Nanobody substitutions against an oxidative damage protection protein

Target, the oxidative damage protection protein from Pseudomonadota: MHTKIMCQHLGSLQTRFDEPPYPGKIGKVVLQYISQEAWQLWLEEQTKLINENRLSPLEHDDRKQLEQKLIHYLGLAGYLDEIQQK

Starting nanobody: EVQLQASGGGLVQAGGSLRLSCAASRSLSSFYLAGWYRQAPGKQRELVASISYQGYTKYPDSVKGRFAISRDNAENTVYLQMNSLKPEDTAVYYCNTEDEDEEEFWGQGTQVTVSS

The two are predicted to dock like this:
Amino acid sequence: MHTKIMCQHLGSLQTRFDEPPYPGKIGKVVLQYISQEAWQLWLEEQTKLINENRLSPLEHDDRKQLEQKLIHYLGLAGYLDEIQQK
Amino acid sequence: EVQLQASGGGLVQAGGSLRLSCAASRSLSSFYLAGWYRQAPGKQRELVASISYQGYTKYPDSVKGRFAISRDNAENTVYLQMNSLKPEDTAVYYCNTEDEDEEEFWGQGTQVTVSS
């Protein structure tokens, strides 16, 4: 049984998540709008960002910086604003 | 409220191994970070291992290569595998987590004693 969604990043039907791949509000938005395939592309981009900027995902400020890049990369700002307004 | 239960400590000879467990009352998928700290008498609490939601890990040089942190979502537990133990590893070990609101939760400690 393969469940598909219209992935808002890739613009096509792709594999949906069964569980959020990230905690909190970001995870909820990704579960609803973003495919596994798009998330994998983000993980590859995240690795580049970590290496290029010498970031540590375990440090609070660096994690927040990576989260902003995630939001930009996958185009989540509008969806996150909708959750906050509700 | 999140409850963390640390266990697995005890007395072990130098060169031995122990595996600490930290069972969480809430799903591990709710936390950005989990970690282990230790505190020996008269010393400040120090980081021993941390693991991010995505599996990135960090260790201080004093334990790198000997200790390994992991998580098991099916058991809702964070582990610390401690190998090649030394007397200087003797301490109370504490686990902690940090949630999406950056609130930290701490478990009660478990005593690890390494005899020479």
């Amino acid at each position: 049984m393969h469940t598909k969604i219209m992935c808002q990043h890739l613009g096509s039907l792709q594999t949906r998540f069964d569980e959020p791949p990230y905690p909190g509000k970001i995870g909820k938005v990704v579960l609803q709008y973003i495919s596994q395939e798009a998330w994998q592309l983000w993980l590859e981009e995240q690795t580049k960002l970590i290496n290029e900027n010498r970031l540590s995902p375990l440090e609070h400020d660096d994690r927040k910086q990576l989260e902003q890049k995630l939001i930009h990369y996958l185009g989540l700002a509008g969806y996150l604003d909708e959750i906050q307004q509700k | 409220e999140v409850q963390l239960q640390a266990s697995g400590g005890g007395l072990v000879q130098a060169g031995g191994s122990l595996r600490l467990s930290c069972a969480a009352s809430r799903s591990l998928s709710s936390f950005y970070l989990a970690g282990w700290y230790r505190q020996a008498p008269g010393k400040q609490r120090e980081l021993v291992a941390s693991i991010s939601y995505q599996g990135y890990t960090k260790y201080p040089d004093s334990v790198k290569g000997r200790f390994a942190i992991s998580r098991d979502n099916a058991e809702n537990t964070v582990y610390l595998q401690m190998n090649s133990l030394k007397p200087e590893d003797t301490a109370v070990y504490y686990c902690n987590t940090e949630d999406e609101d950056e609130e930290e939760f701490w478990g009660q400690g478990t005593q690890v004693t390494v005899s020479s």

The target site comprised a loop from Glu19 to Gly24, a helical face bearing Gln46 and Ile50, a loop from Pro57 to Glu59, and a helix carrying His60, Arg63, Lys64 and Glu67. Numbering is sequential along each chain and follows no antibody scheme. Every substitution was in the binder, and each mutant was compared with the parent, the best design at that point. All structures and binding effects were computed, and experiments would be needed to confirm them.

1. Y53R, in CDR2, scored below the parent. Tyr53 had rested against target Pro21, Tyr22 and Pro23 and hydrogen-bonded to the Pro20 backbone. The mutant could not be placed reliably, perhaps because a flexible, charged side chain suited this surface of rings poorly.

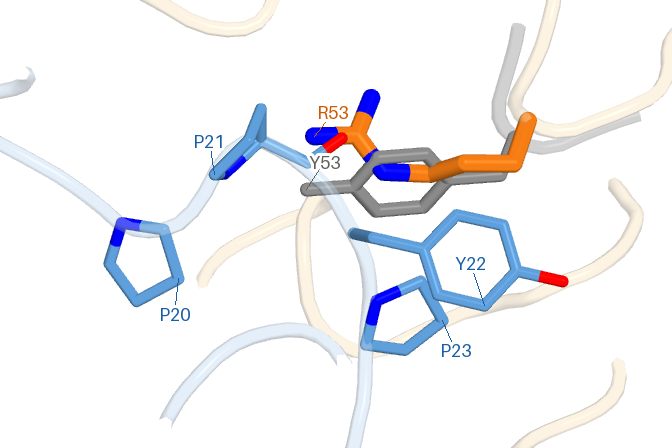
Y53R beside target Pro20 to Pro23, with the old side chain gray, the new one orange and target residues blue. Throughout, dashed lines are the polar contacts of just the one model drawn; some don't hold up in repeat predictions, and the text doesn't count them.

2. Y53K was predicted to impair binding. It replaced the same ring against target Pro21 to Pro23, and the binding geometry again became uncertain. Both results suggested that long, positive side chains were unsuitable here.

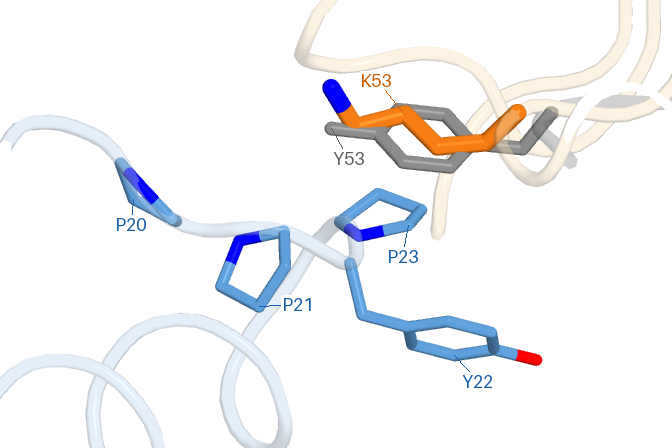
Y53K beside target Pro20 to Pro23.

3. With F31Y, in CDR1, computed binding went down. Phe31 had only grazed target Pro23, so its contacts did not explain why an added hydroxyl left the complex poorly defined.

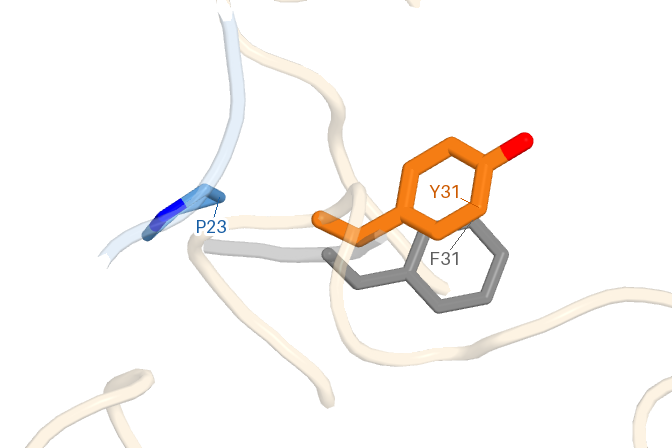
F31Y beside target Pro23.

4. L33V, in CDR1, was predicted to improve binding and was carried forward. Valine kept leucine's hydrophobic contact with target Leu58, although binder Lys58 lost its own contact with that residue. The shorter side chain may have fitted the space more comfortably.

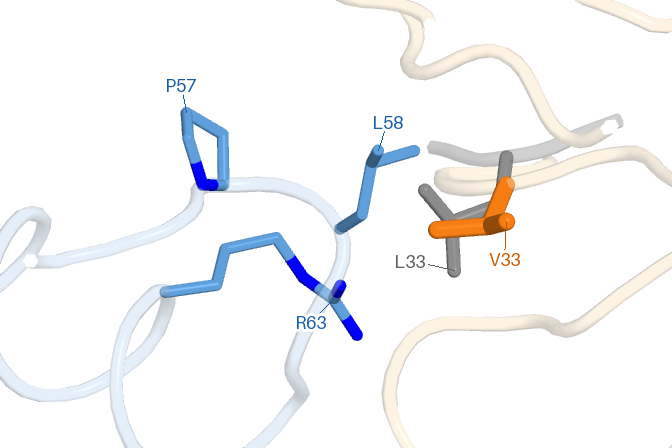
L33V with target Pro57, Leu58 and Arg63.

5. Y32K, in CDR1, scored above the parent and was kept. Tyr32 had lain against target Tyr22, Pro23 and Arg63, hydrogen-bonding to the Pro23 backbone. Lysine preserved the packing and exchanged that bond for a salt bridge to target Glu67, which probably outweighed repulsion from nearby Lys64. Binder Glu100 also gained contact with target Gly24, and binder Glu102 paired with target Lys64.

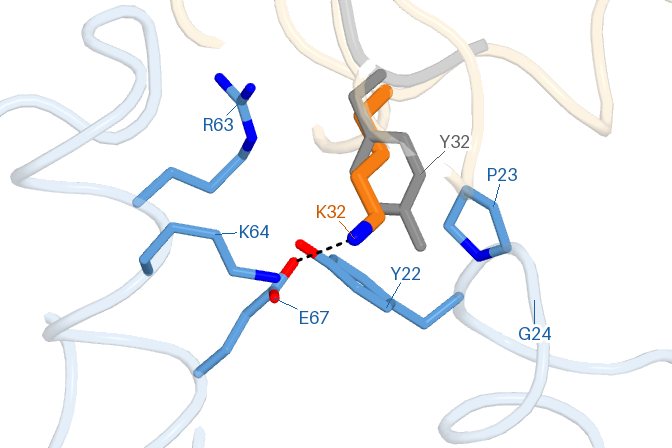
Y32K with target Tyr22, Pro23, Arg63, Lys64 and Glu67.

6. Q54E, in CDR2, sent computed binding sharply down. Gln54's hydrogen bond to target Gln46 gave way to a salt bridge with target Arg63, which lost its contacts with binder Lys32 and Glu98. The new acid apparently competed for an arginine that was already engaged.

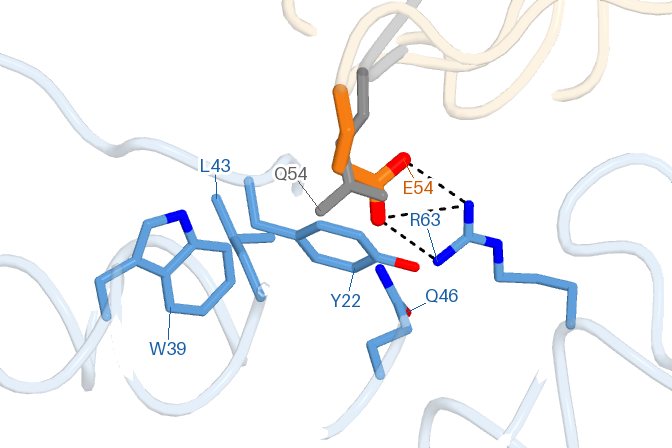
Q54E with target Trp39, Gln46 and Arg63.

7. Q54E together with E102G, in CDR3, scored far below the parent. Glu54 reached both Gln46 and Arg63 on the target, but binder Glu98 again lost its salt bridge, and binder Tyr53 shifted from target Pro23 toward Trp39 and Arg63. Glycine gave up Glu102's bridge to target Lys64 and most of its contact with His60. Either substitution could have contributed.

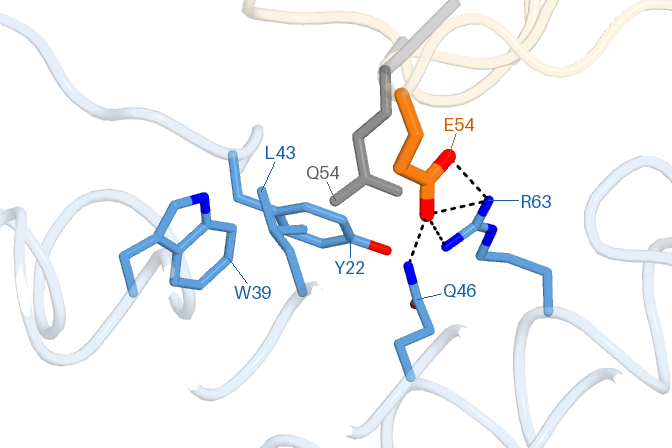
Q54E in the double mutant, with target Trp39, Gln46 and Arg63.

8. The V33W mutant was predicted to bind far worse. Valine had sat against target Leu58, whereas tryptophan yielded no dependable model of the complex. Its large indole probably exceeded the room available.

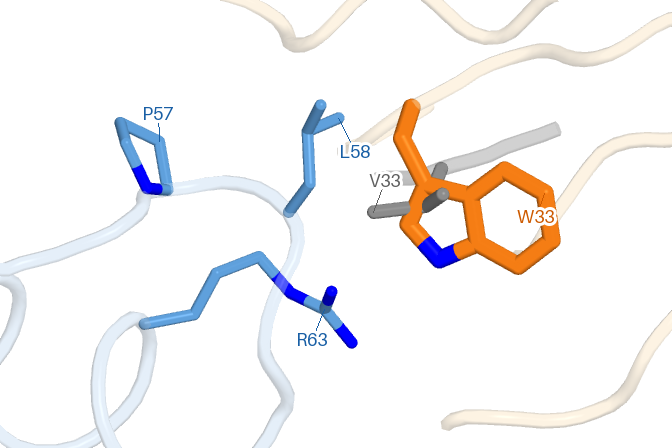
V33W with target Pro57, Leu58 and Arg63.

9. Y56I, in CDR2, scored below the parent. Tyr56 had spanned target Ile50 and Pro57, but isoleucine reached only Pro57. Binder Lys58 regained contact with target Leu58, apparently too little to make up for the ring's broader coverage.

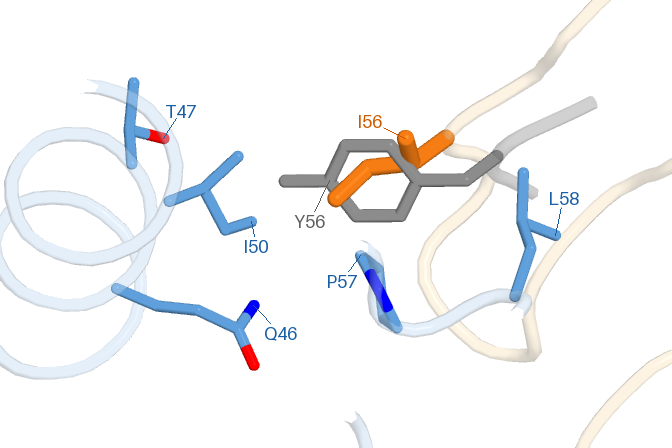
Y56I with target Ile50, Pro57 and Leu58.

10. S50L, in CDR2, left computed binding about the same and was not kept. Leucine settled against target Leu58, which serine had scarcely reached, but the added hydrophobic contact brought no evident benefit.

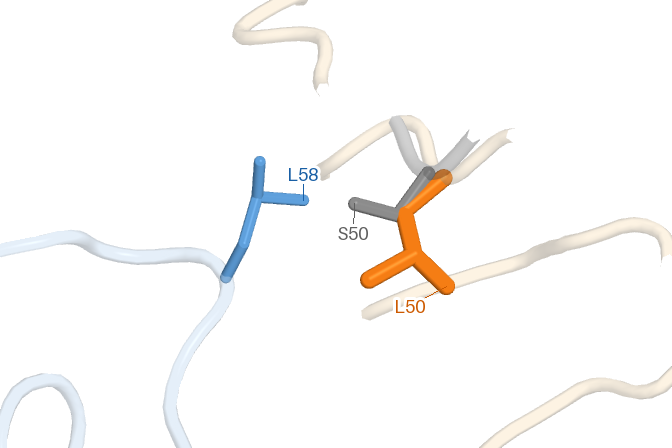
S50L beside target Leu58.

11. S29K, in CDR1, combined with Y53N was predicted to improve binding, and this mutant became the parent. Ser29 had merely brushed target Pro23, while Lys29 formed a salt bridge with target Glu19. Asn53 stayed against target Tyr22 and Pro23 but lost Pro21. The new charge pair was a plausible source of the gain, although neither substitution was tested alone.

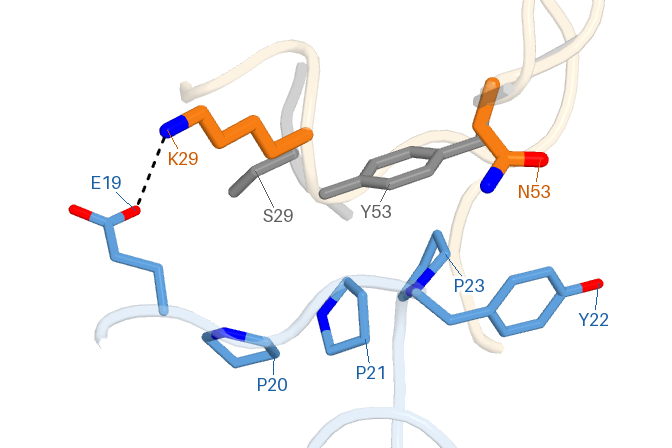
S29K and Y53N with target Glu19 to Pro23.

12. With K32L and E102D, computed binding went down steeply. Leucine lay against target Tyr22, Pro23 and Arg63 but could not replace lysine's salt bridge to Glu67. The shorter Asp102 held target His60 and Lys64 but lost the bridge to Arg63 that Glu102 made in this parent. Binder Asn53 and Glu100 also lost contacts around target Pro23. The missing charge pairs probably mattered, though their shares could not be separated.

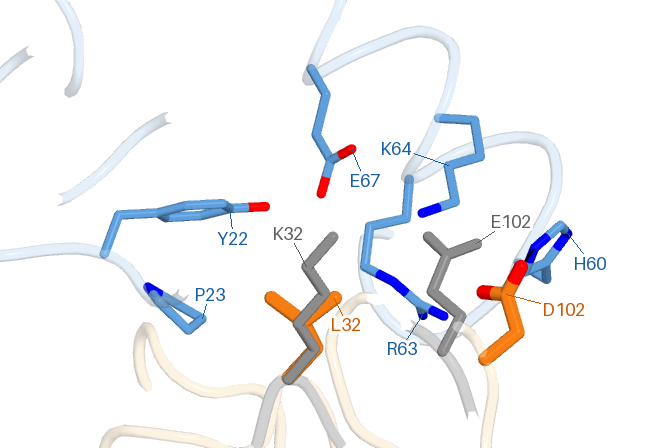
K32L and E102D with target Pro23, His60, Arg63, Lys64 and Glu67.

13. K32I with V33Y scored far below the parent, and the mutant's position on the target was uncertain. Removing the charge that paired with target Glu67 and crowding target Leu58 with an aromatic ring were both plausible causes.

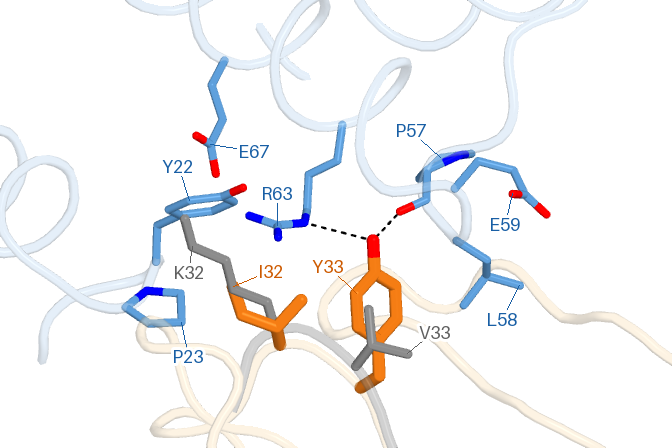
K32I and V33Y with target Pro23, Leu58, Arg63 and Glu67.

14. I51V in CDR2 and E100F in CDR3 were together predicted to impair binding severely. Ile51 had made only glancing contact with target Leu58, while Glu100 had rested on target Pro23 and Gly24. No trustworthy arrangement emerged for the mutant, leaving the cause unresolved.

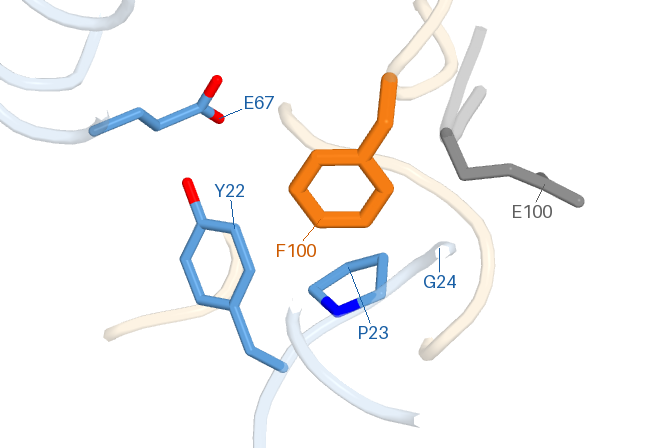
E100F overlaid on the parent's pose, with target Tyr22, Pro23, Gly24 and Glu67.

15. With E98T, in CDR3, computed binding went up, and the substitution was retained. Glu98 had formed a salt bridge with target Arg63, which threonine hardly reached, and binder Glu102 lost its bridge to target Lys64. These lost contacts did not explain the improvement.

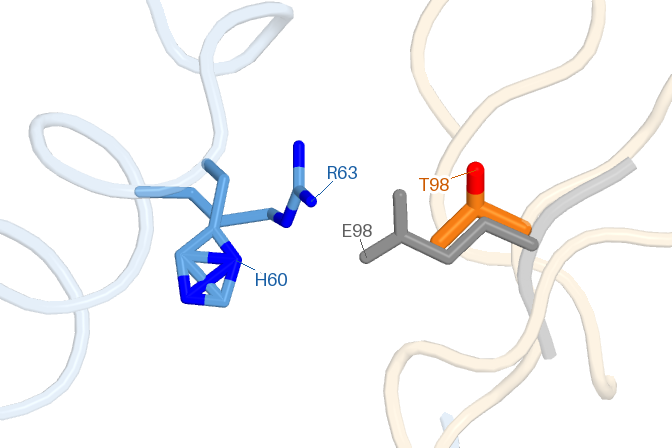
E98T with target His60 and Arg63.

16. The Q54D mutant was predicted to bind far worse. Aspartate replaced the amide that had hydrogen-bonded to target Gln46, and the complex could not be modelled with confidence. Like glutamate, it pointed to negative charge being unfavorable here.

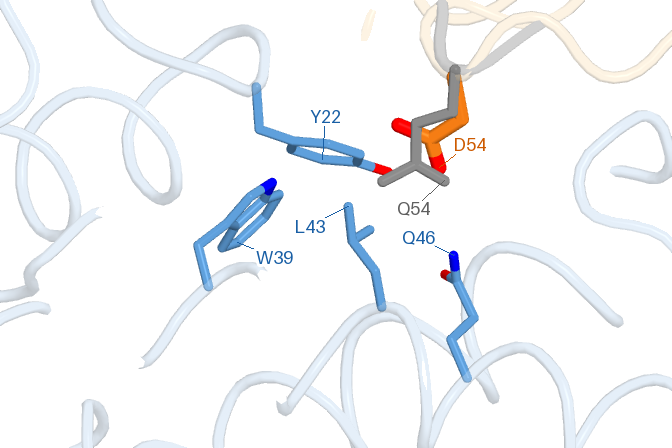
Q54D overlaid on the parent's pose, with target Tyr22, Trp39, Leu43 and Gln46.

17. K32L with E102G scored far below the parent. The pair removed the side chains that bridged to target Glu67 and Arg63, and no reliable binding geometry remained. This was consistent with a need for charge pairing along that helix, without isolating either position.

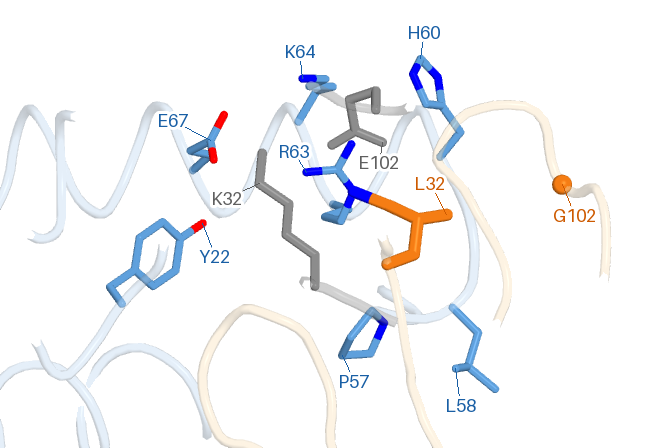
K32L and E102G with target His60, Arg63, Lys64 and Glu67.

18. Y56W scored about level with the parent, so tyrosine stayed. Tryptophan covered target Ile50 and Pro57 as tyrosine had, suggesting that either aromatic side chain was broad enough for this patch.

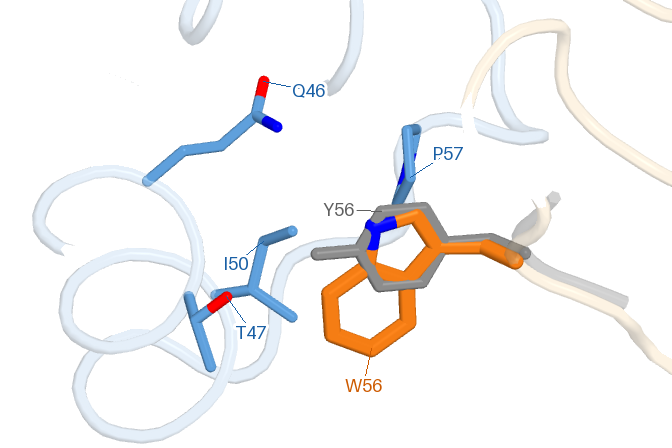
Y56W with target Gln46, Thr47, Ile50 and Pro57.

The best design was mutant 15, which carried S29K, Y32K, L33V, Y53N and E98T. It was predicted to bind far better than the starting nanobody, with a confidently modelled interface.

Final sequence: EVQLQASGGGLVQAGGSLRLSCAASRSLKSFKVAGWYRQAPGKQRELVASISNQGYTKYPDSVKGRFAISRDNAENTVYLQMNSLKPEDTAVYYCNTTDEDEEEFWGQGTQVTVSS

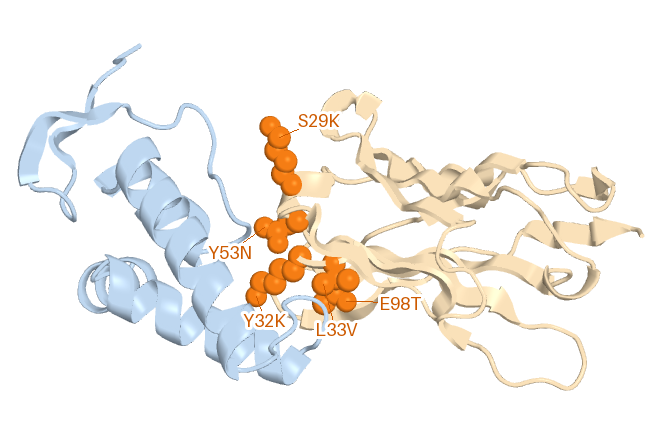
The final complex, with the target pale blue, the binder pale orange and side chains that differ from the start as orange spheres.

The predictions favored a binder that met the target's acids with lysines: Lys32 at Glu67, Lys29 at Glu19 and the unvaried Lys58 at Glu59. Hydrophobic contact was best supplied by compact Val33 against target Leu58 and an aromatic residue at binder position 56 across target Ile50 and Pro57. Neutral Gln54 was preferred opposite target Gln46, and Asn53 sufficed against target Tyr22 and Pro23 when accompanied by Lys29. In CDR3, threonine was preferred to glutamate at position 98. Glu100 lay on target Pro23 and Gly24, and Glu102 engaged target His60 and Arg63, although neither was varied alone.

The predictions argued against acids at binder position 54, long positive side chains at 53, bulky aromatics at 33, tyrosine at 31 and isoleucine at 56. Aliphatic replacements for Lys32 also fared badly, though all came in double mutants. A salt bridge alone was a poor guide to computed binding: at target Arg63, a mutant that introduced one scored far lower, while a mutant that gave one up scored higher.